# Edits to a minibinder against corrinoid adenosyltransferase

The target was corrinoid adenosyltransferase from the Terrabacteria group.

Target sequence: MTRKHHGDRGQTSLFDGARVSKTDGRIAALGSVDELNSALGVAMSSCPPGDHLDRLSWMQIRLFTLGSDLANPGGRARGDRITSSDVAALDTWLDGYRQSLPPLQHFILPGGTPAAASVNLARTVCRRAEREVFRLTSESTVSPYVPVFLNRLSDVLFELARALNHEAGVPENVWLGPRDRPDG

Starting binder: SEEKAIENELKQILKEADEAKGEEDEEEAKKILKKAKKLYMDYLSKDLFDQDPEYDAIKKIFFEILEKLQ

Predicted structure:
């Protein structure tokens, strides 16, 4: 049998058979998720042992699955997708952090311990990945829990960074902003 | 404020979503969903948006629209 597969190695068809802007959008989103996972790795390198570190490790594992889900939205059933259970785990932790931390009275500046500062950096990368994925949903198929997971993840990372500082005895670095108002 | 205006616009979009769902108008639902996603994505591009007092409300309204129409 002669060869029947023009572009049959798959990699050629990614750029030859698909429009560049569509391919660029998914590649950009995948790159942002990969960057996020690397940023979590940086944060973990200075995070003390305990629940926060375990949760960051879990996030890395789920982000690997999320990357696979994002790359192949029509994928297989077992472990290839972010699920409602993944989002529920984040919601549980978010509620726990919010219950254990004092409510914010002011905007806070990111920083503090090396782990908390790094988690906050990961948070902002996560927010960028969220935007890239939402943009992709307007032009391509994306599994429904992928953007929801990223949205919840950034909220968890915000509070987790606060928890790391709180447990280390590092006070919030408040931003008081402009206080001078003409009417008040 | 700009953030309060976004919240109010999303509240109006939620009303439109309720009407479109009640009338089972699938094409209107798609238009409404596209409008909500654009507004939310624009909001996400702001600095420190996740510390705005309106953030939880904006997020809640947006995801309620998604749940009704997706």

All structures here were predicted, and every outcome came from scoring their interfaces, with nothing measured.

## 1. p.Asp52Phe

The p.Asp52Phe mutant ranked worse than the starting design, which remained the current lead. Asp52, in the binder loop between helices 2 and 3, had only grazed target Phe107. An aromatic partner for that ring might seem attractive, but the mutant could not be placed reliably on the target. Aspartate may have helped shape the loop.

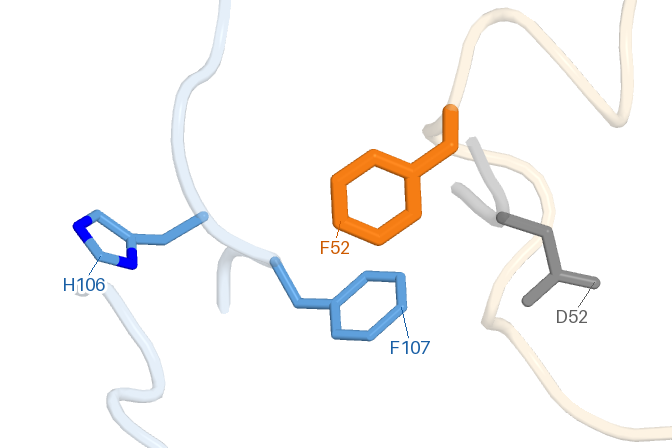
The p.Asp52Phe edit near target His106 and Phe107, with the old side chain gray, the new one orange and target residues blue. Dashes in these pictures mark polar contacts in a single prediction; the text follows the consensus of the predictions, so the two can differ.

## 2. p.Tyr40Leu

The p.Tyr40Leu edit was computed to be unfavorable. On binder helix 2, Tyr40 had rested against target Phe134 and hydrogen-bonded to target Asn151. Leucine kept hydrophobic character but lacked the ring and hydroxyl, which may explain why its binding mode was uncertain.

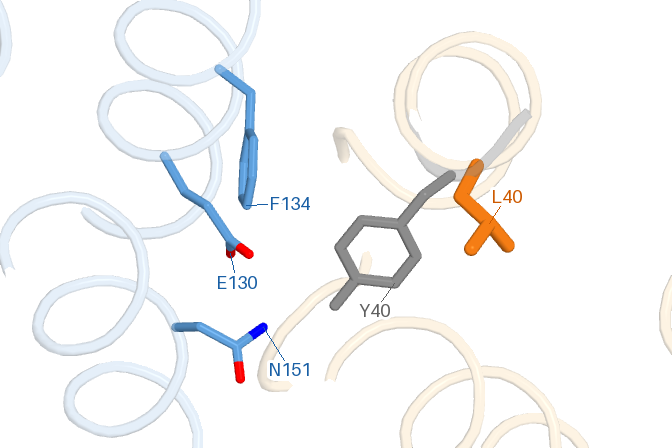
The p.Tyr40Leu mutant laid onto the earlier design's pose, with target Glu130, Phe134 and Asn151.

## 3. p.Lys59Thr

With p.Lys59Thr, the binder was less likely to bind, by the model. Lys59 on helix 3 had formed a hydrogen bond to target Asn151 and a salt bridge to target Asp155, despite the like charge of target Arg152 nearby. Short, neutral threonine probably could not replace these links, and no dependable complex emerged.

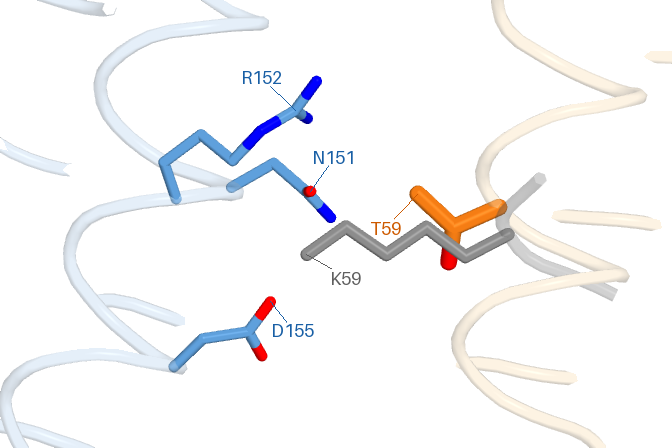
The p.Lys59Thr edit beside target Asn151, Arg152 and Asp155.

## 4. p.Gln51Tyr

The p.Gln51Tyr mutant was inferior by the score. Binder loop residue Gln51 had nestled against target Phe107, Ile108 and Phe158 while hydrogen-bonding to the Ile108 backbone. The mutant's placement was doubtful, perhaps because a rigid ring could not fit among these hydrophobic residues and still reach the backbone.

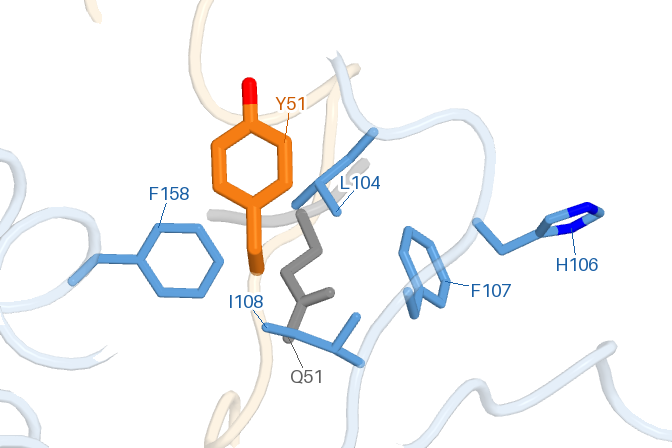
The p.Gln51Tyr edit among target Leu104, His106, Phe107, Ile108 and Phe158.

## 5. p.Tyr40Asn

The model predicted p.Tyr40Asn to be harmful and gave no trustworthy arrangement for the complex. Asparagine could form hydrogen bonds, but offered little surface to target Phe134 and less reach toward target Asn151. Together with the leucine mutant, this suggested that the site favored tyrosine's combination of ring and polar tip.

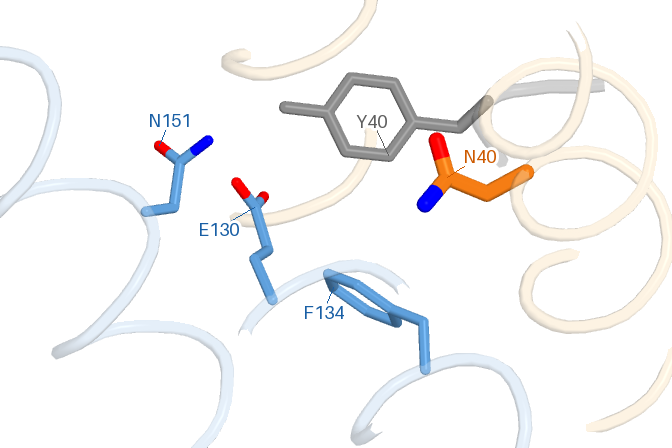
The p.Tyr40Asn edit near target Glu130, Phe134 and Asn151.

## 6. p.Lys59His

The p.Lys59His mutant ranked below the current lead, and its position on the target was unresolved. Histidine is shorter than lysine and mostly uncharged at neutral pH. Like threonine, it probably lacked the reach and charge to engage target Asn151 and Asp155 together.

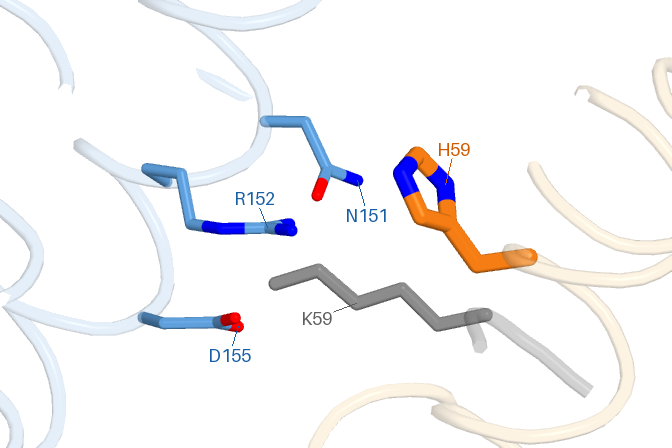
The p.Lys59His edit beside target Asn151, Arg152 and Asp155.

## 7. p.Pro53Met

The p.Pro53Met edit came out as unfavorable in the computation. Binder loop residue Pro53 had only brushed target Phe107, so little direct contact was at stake, yet the predicted docking became unreliable. Proline restricts the backbone, and replacing it may have loosened the loop.

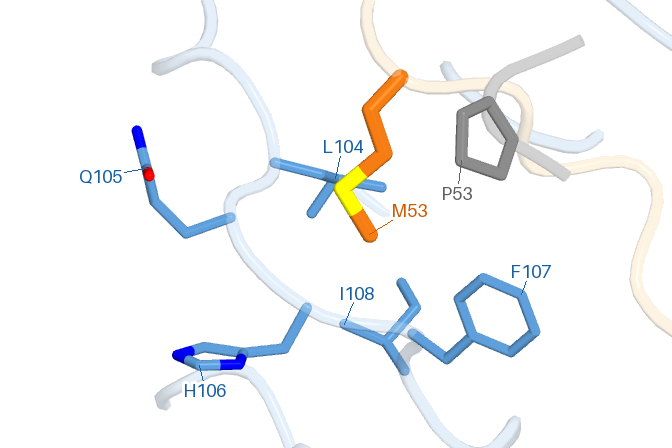
The p.Pro53Met mutant laid onto the earlier design's pose, with target Leu104, Gln105, His106, Phe107 and Ile108.

## 8. p.Pro53Leu

By the model, p.Pro53Leu lowered the likelihood of binding. Leucine offered a branched hydrophobic group near target Phe107 but, like methionine, yielded no convincing complex. Both results were consistent with proline mattering more for loop shape than for contact.

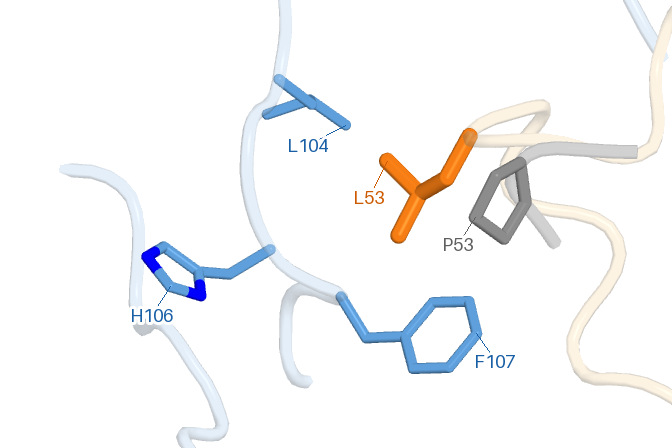
The p.Pro53Leu edit near target Leu104, His106 and Phe107.

## 9. p.Lys37Ile

The p.Lys37Ile mutant ranked better and became the current lead. Lys37 on binder helix 2 had made only glancing contact with target Thr137, whereas isoleucine settled against target Phe134, Thr137 and Ser138. A compact nonpolar group probably suited the edge of the Phe134 patch better than a flexible charged one. Elsewhere, binder Lys34, Leu48 and Phe63 gained contacts with target Ser138, Trp175 and Val148, respectively.

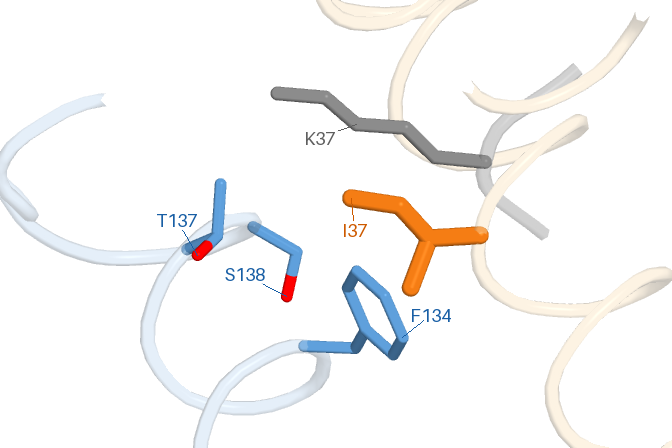
The p.Lys37Ile edit with target Phe134, Thr137 and Ser138.

## 10. p.Phe62Val

Made on the new lead, p.Phe62Val was inferior by the score. Phe62 on binder helix 3 had leaned against target Phe134. The much smaller valine probably left a gap in the hydrophobic cluster around that ring, although the mutant's pose was too uncertain to confirm this.

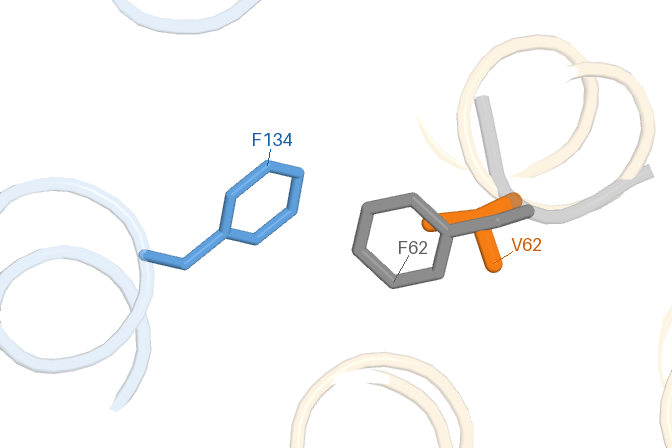
The p.Phe62Val edit opposite target Phe134.

## 11. p.Phe63Trp

The p.Phe63Trp mutant ranked far worse than the current lead. Phe63 on binder helix 3 had fitted against target Phe134, Val148 and Asn151. Tryptophan preserved aromatic character, but no credible binding mode was found, suggesting that its larger ring system crowded the site.

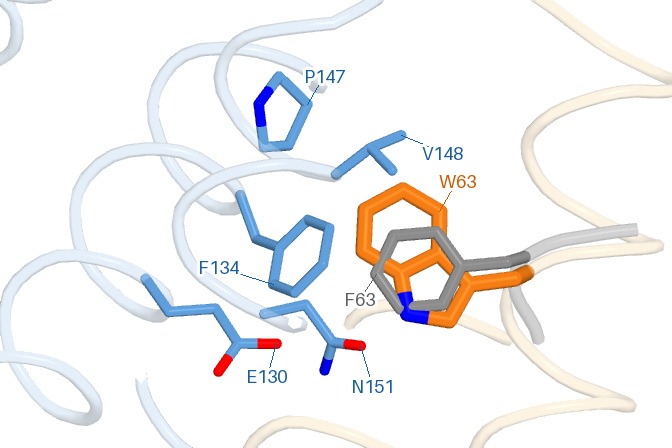
The p.Phe63Trp edit among target Glu130, Phe134, Pro147, Val148 and Asn151.

## 12. p.Asp56Phe

The p.Asp56Phe edit was predicted to be harmful. Asp56 on binder helix 3 had formed a salt bridge with target Arg98. Phenylalanine still lay against that arginine, but the contact apparently did not make up for the lost charge pairing. Binder Lys34 also lost touch with target Ser138.

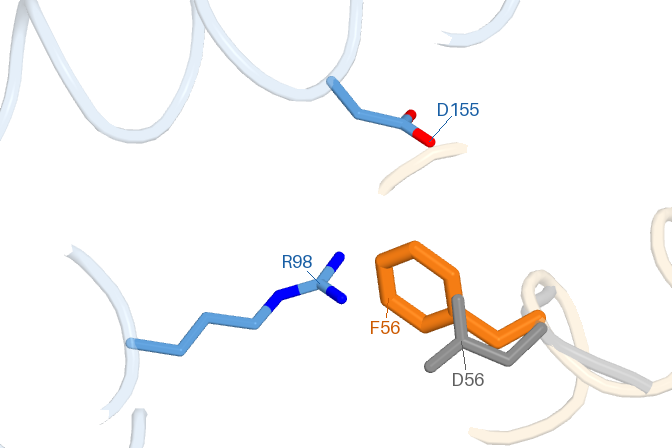
The p.Asp56Phe edit near target Arg98 and Asp155.

## 13. p.Phe49Ser

The p.Phe49Ser mutant was far superior by the score and took over as the current lead, retaining Ile37. In the binder loop, Phe49 had lain against target Arg127, and serine hydrogen-bonded to it instead. The backbone of binder Leu44 also gained a hydrogen bond to Arg127, and binder Met41 and Ser45 came against target Arg131, while binder Leu48 left target Trp175. Removing the bulky ring may have let helix 2 sit closer to these arginines.

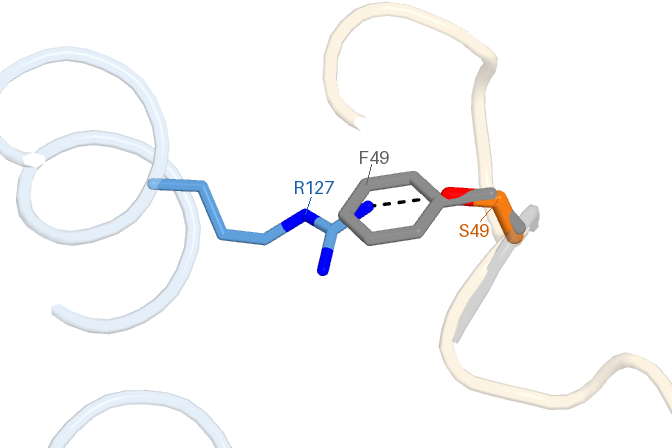
The p.Phe49Ser edit beside target Arg127.

## 14. p.Tyr43Asp

The p.Tyr43Asp edit was computed to be strongly unfavorable. Neither residue at this helix 2 position made lasting contact with the target. Binder Tyr55 stopped resting against target Asp155 and binder Ile37 regained contact with target Thr137, but these shifts hardly explained so large a drop. Tyrosine may have supported the binder's own fold, which a charged, poor helix former could disturb.

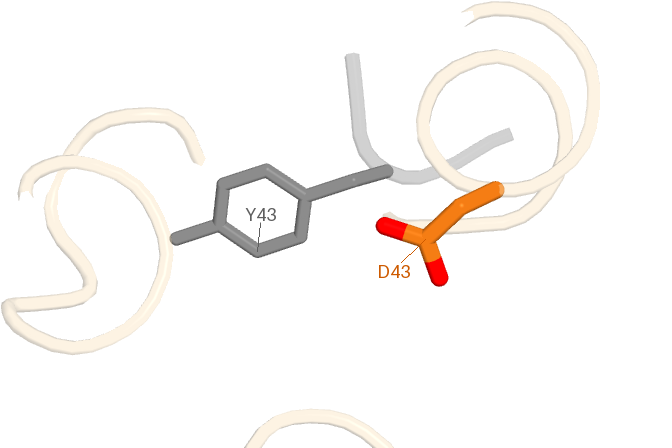
The p.Tyr43Asp edit, with no target residue close enough to be drawn.

## 15. p.Met41Ile

The p.Met41Ile edit was predicted to be helpful and joined Ile37 and Ser49 in the current lead. On binder helix 2, isoleucine touched target Arg131, Phe134 and Arg135, just as methionine had. The contacts therefore did not explain the gain, though a stiffer side chain may have fitted the ring and the arginines' nonpolar stems more snugly.

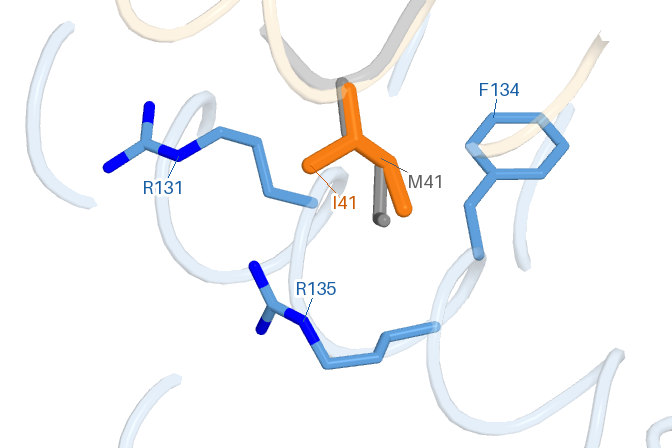
The p.Met41Ile edit with target Arg131, Phe134 and Arg135.

## 16. p.Glu3Val

The p.Glu3Val mutant ranked about level with the current lead and was not carried forward. Glu3 on binder helix 1 had formed a salt bridge with Arg181, near the target's C-terminus, and valine made no persistent contact. That charge pair apparently contributed little.

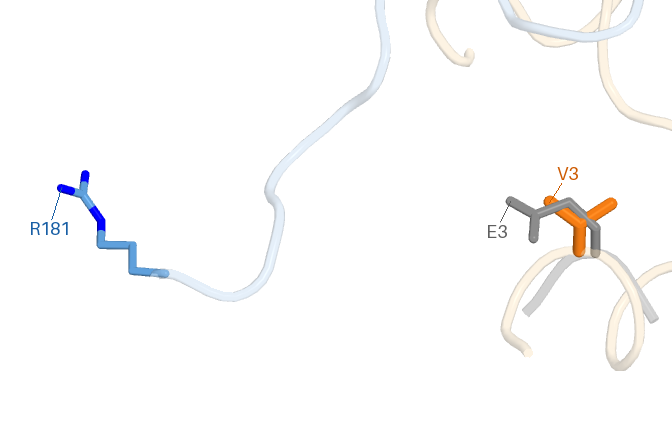
The p.Glu3Val edit near target Arg181.

## 17. p.Ala29Gln

The p.Ala29Gln edit was predicted to be harmless but brought no gain, so the lead kept alanine. Neither residue, early in binder helix 2, consistently touched the target. Both suit helices, which may explain the tolerance.

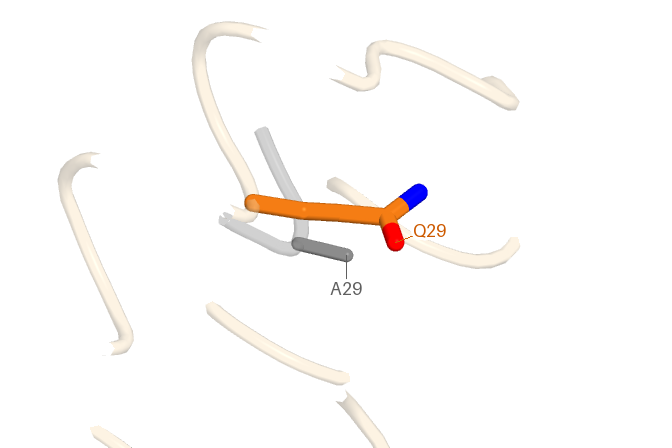
The p.Ala29Gln edit, with no target residue near enough to be drawn.

## The final design

The best design combined p.Lys37Ile, p.Phe49Ser and p.Met41Ile. It ranked far better than the starting binder, and its interface was predicted with confidence.

Final binder: SEEKAIENELKQILKEADEAKGEEDEEEAKKILKKAIKLYIDYLSKDLSDQDPEYDAIKKIFFEILEKLQ

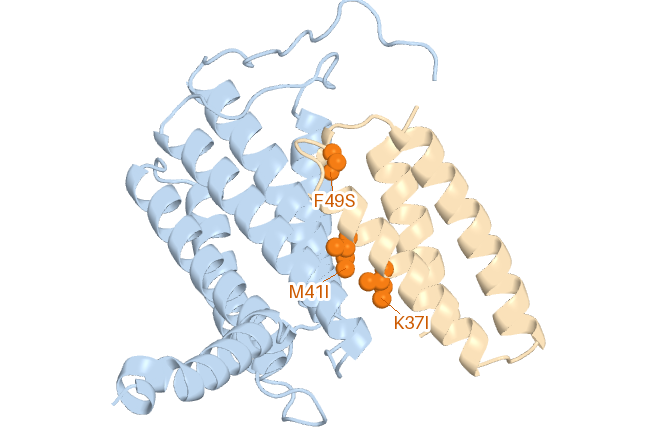
The whole final complex, with the target pale blue, the binder pale orange and side chains that differ from the start as orange spheres.

## What the target wants from a binder

The predictions favored a closely fitted hydrophobic cluster around target Phe134, built from binder Ile37, Tyr40, Ile41, Phe62, Phe63 and Leu66. Isoleucine was preferred at 37 and 41, and tyrosine at 40, where it also hydrogen-bonded to target Asn151. Size seemed to matter, since shrinking Phe62 and enlarging Phe63 both ranked worse.

Around that cluster, the model favored complementary polar groups: small, hydrogen-bonding Ser49 at target Arg127, acidic Asp56 at target Arg98, long, basic Lys59 at target Asn151 and Asp155, and Gln51 at the target Ile108 backbone. Binder Asp50 paired with target Arg123 and Arg127, and binder Tyr55 hydrogen-bonded to target Asp155, though neither was edited.

The predictions argued against aromatic rings at binder positions 49, 51, 52 and 56, against shortening and neutralizing Lys59, and against replacing Pro53 with larger hydrophobic residues. They also favored keeping Tyr43 despite its lack of steady target contact, whereas positions 3 and 29 tolerated the edits tried.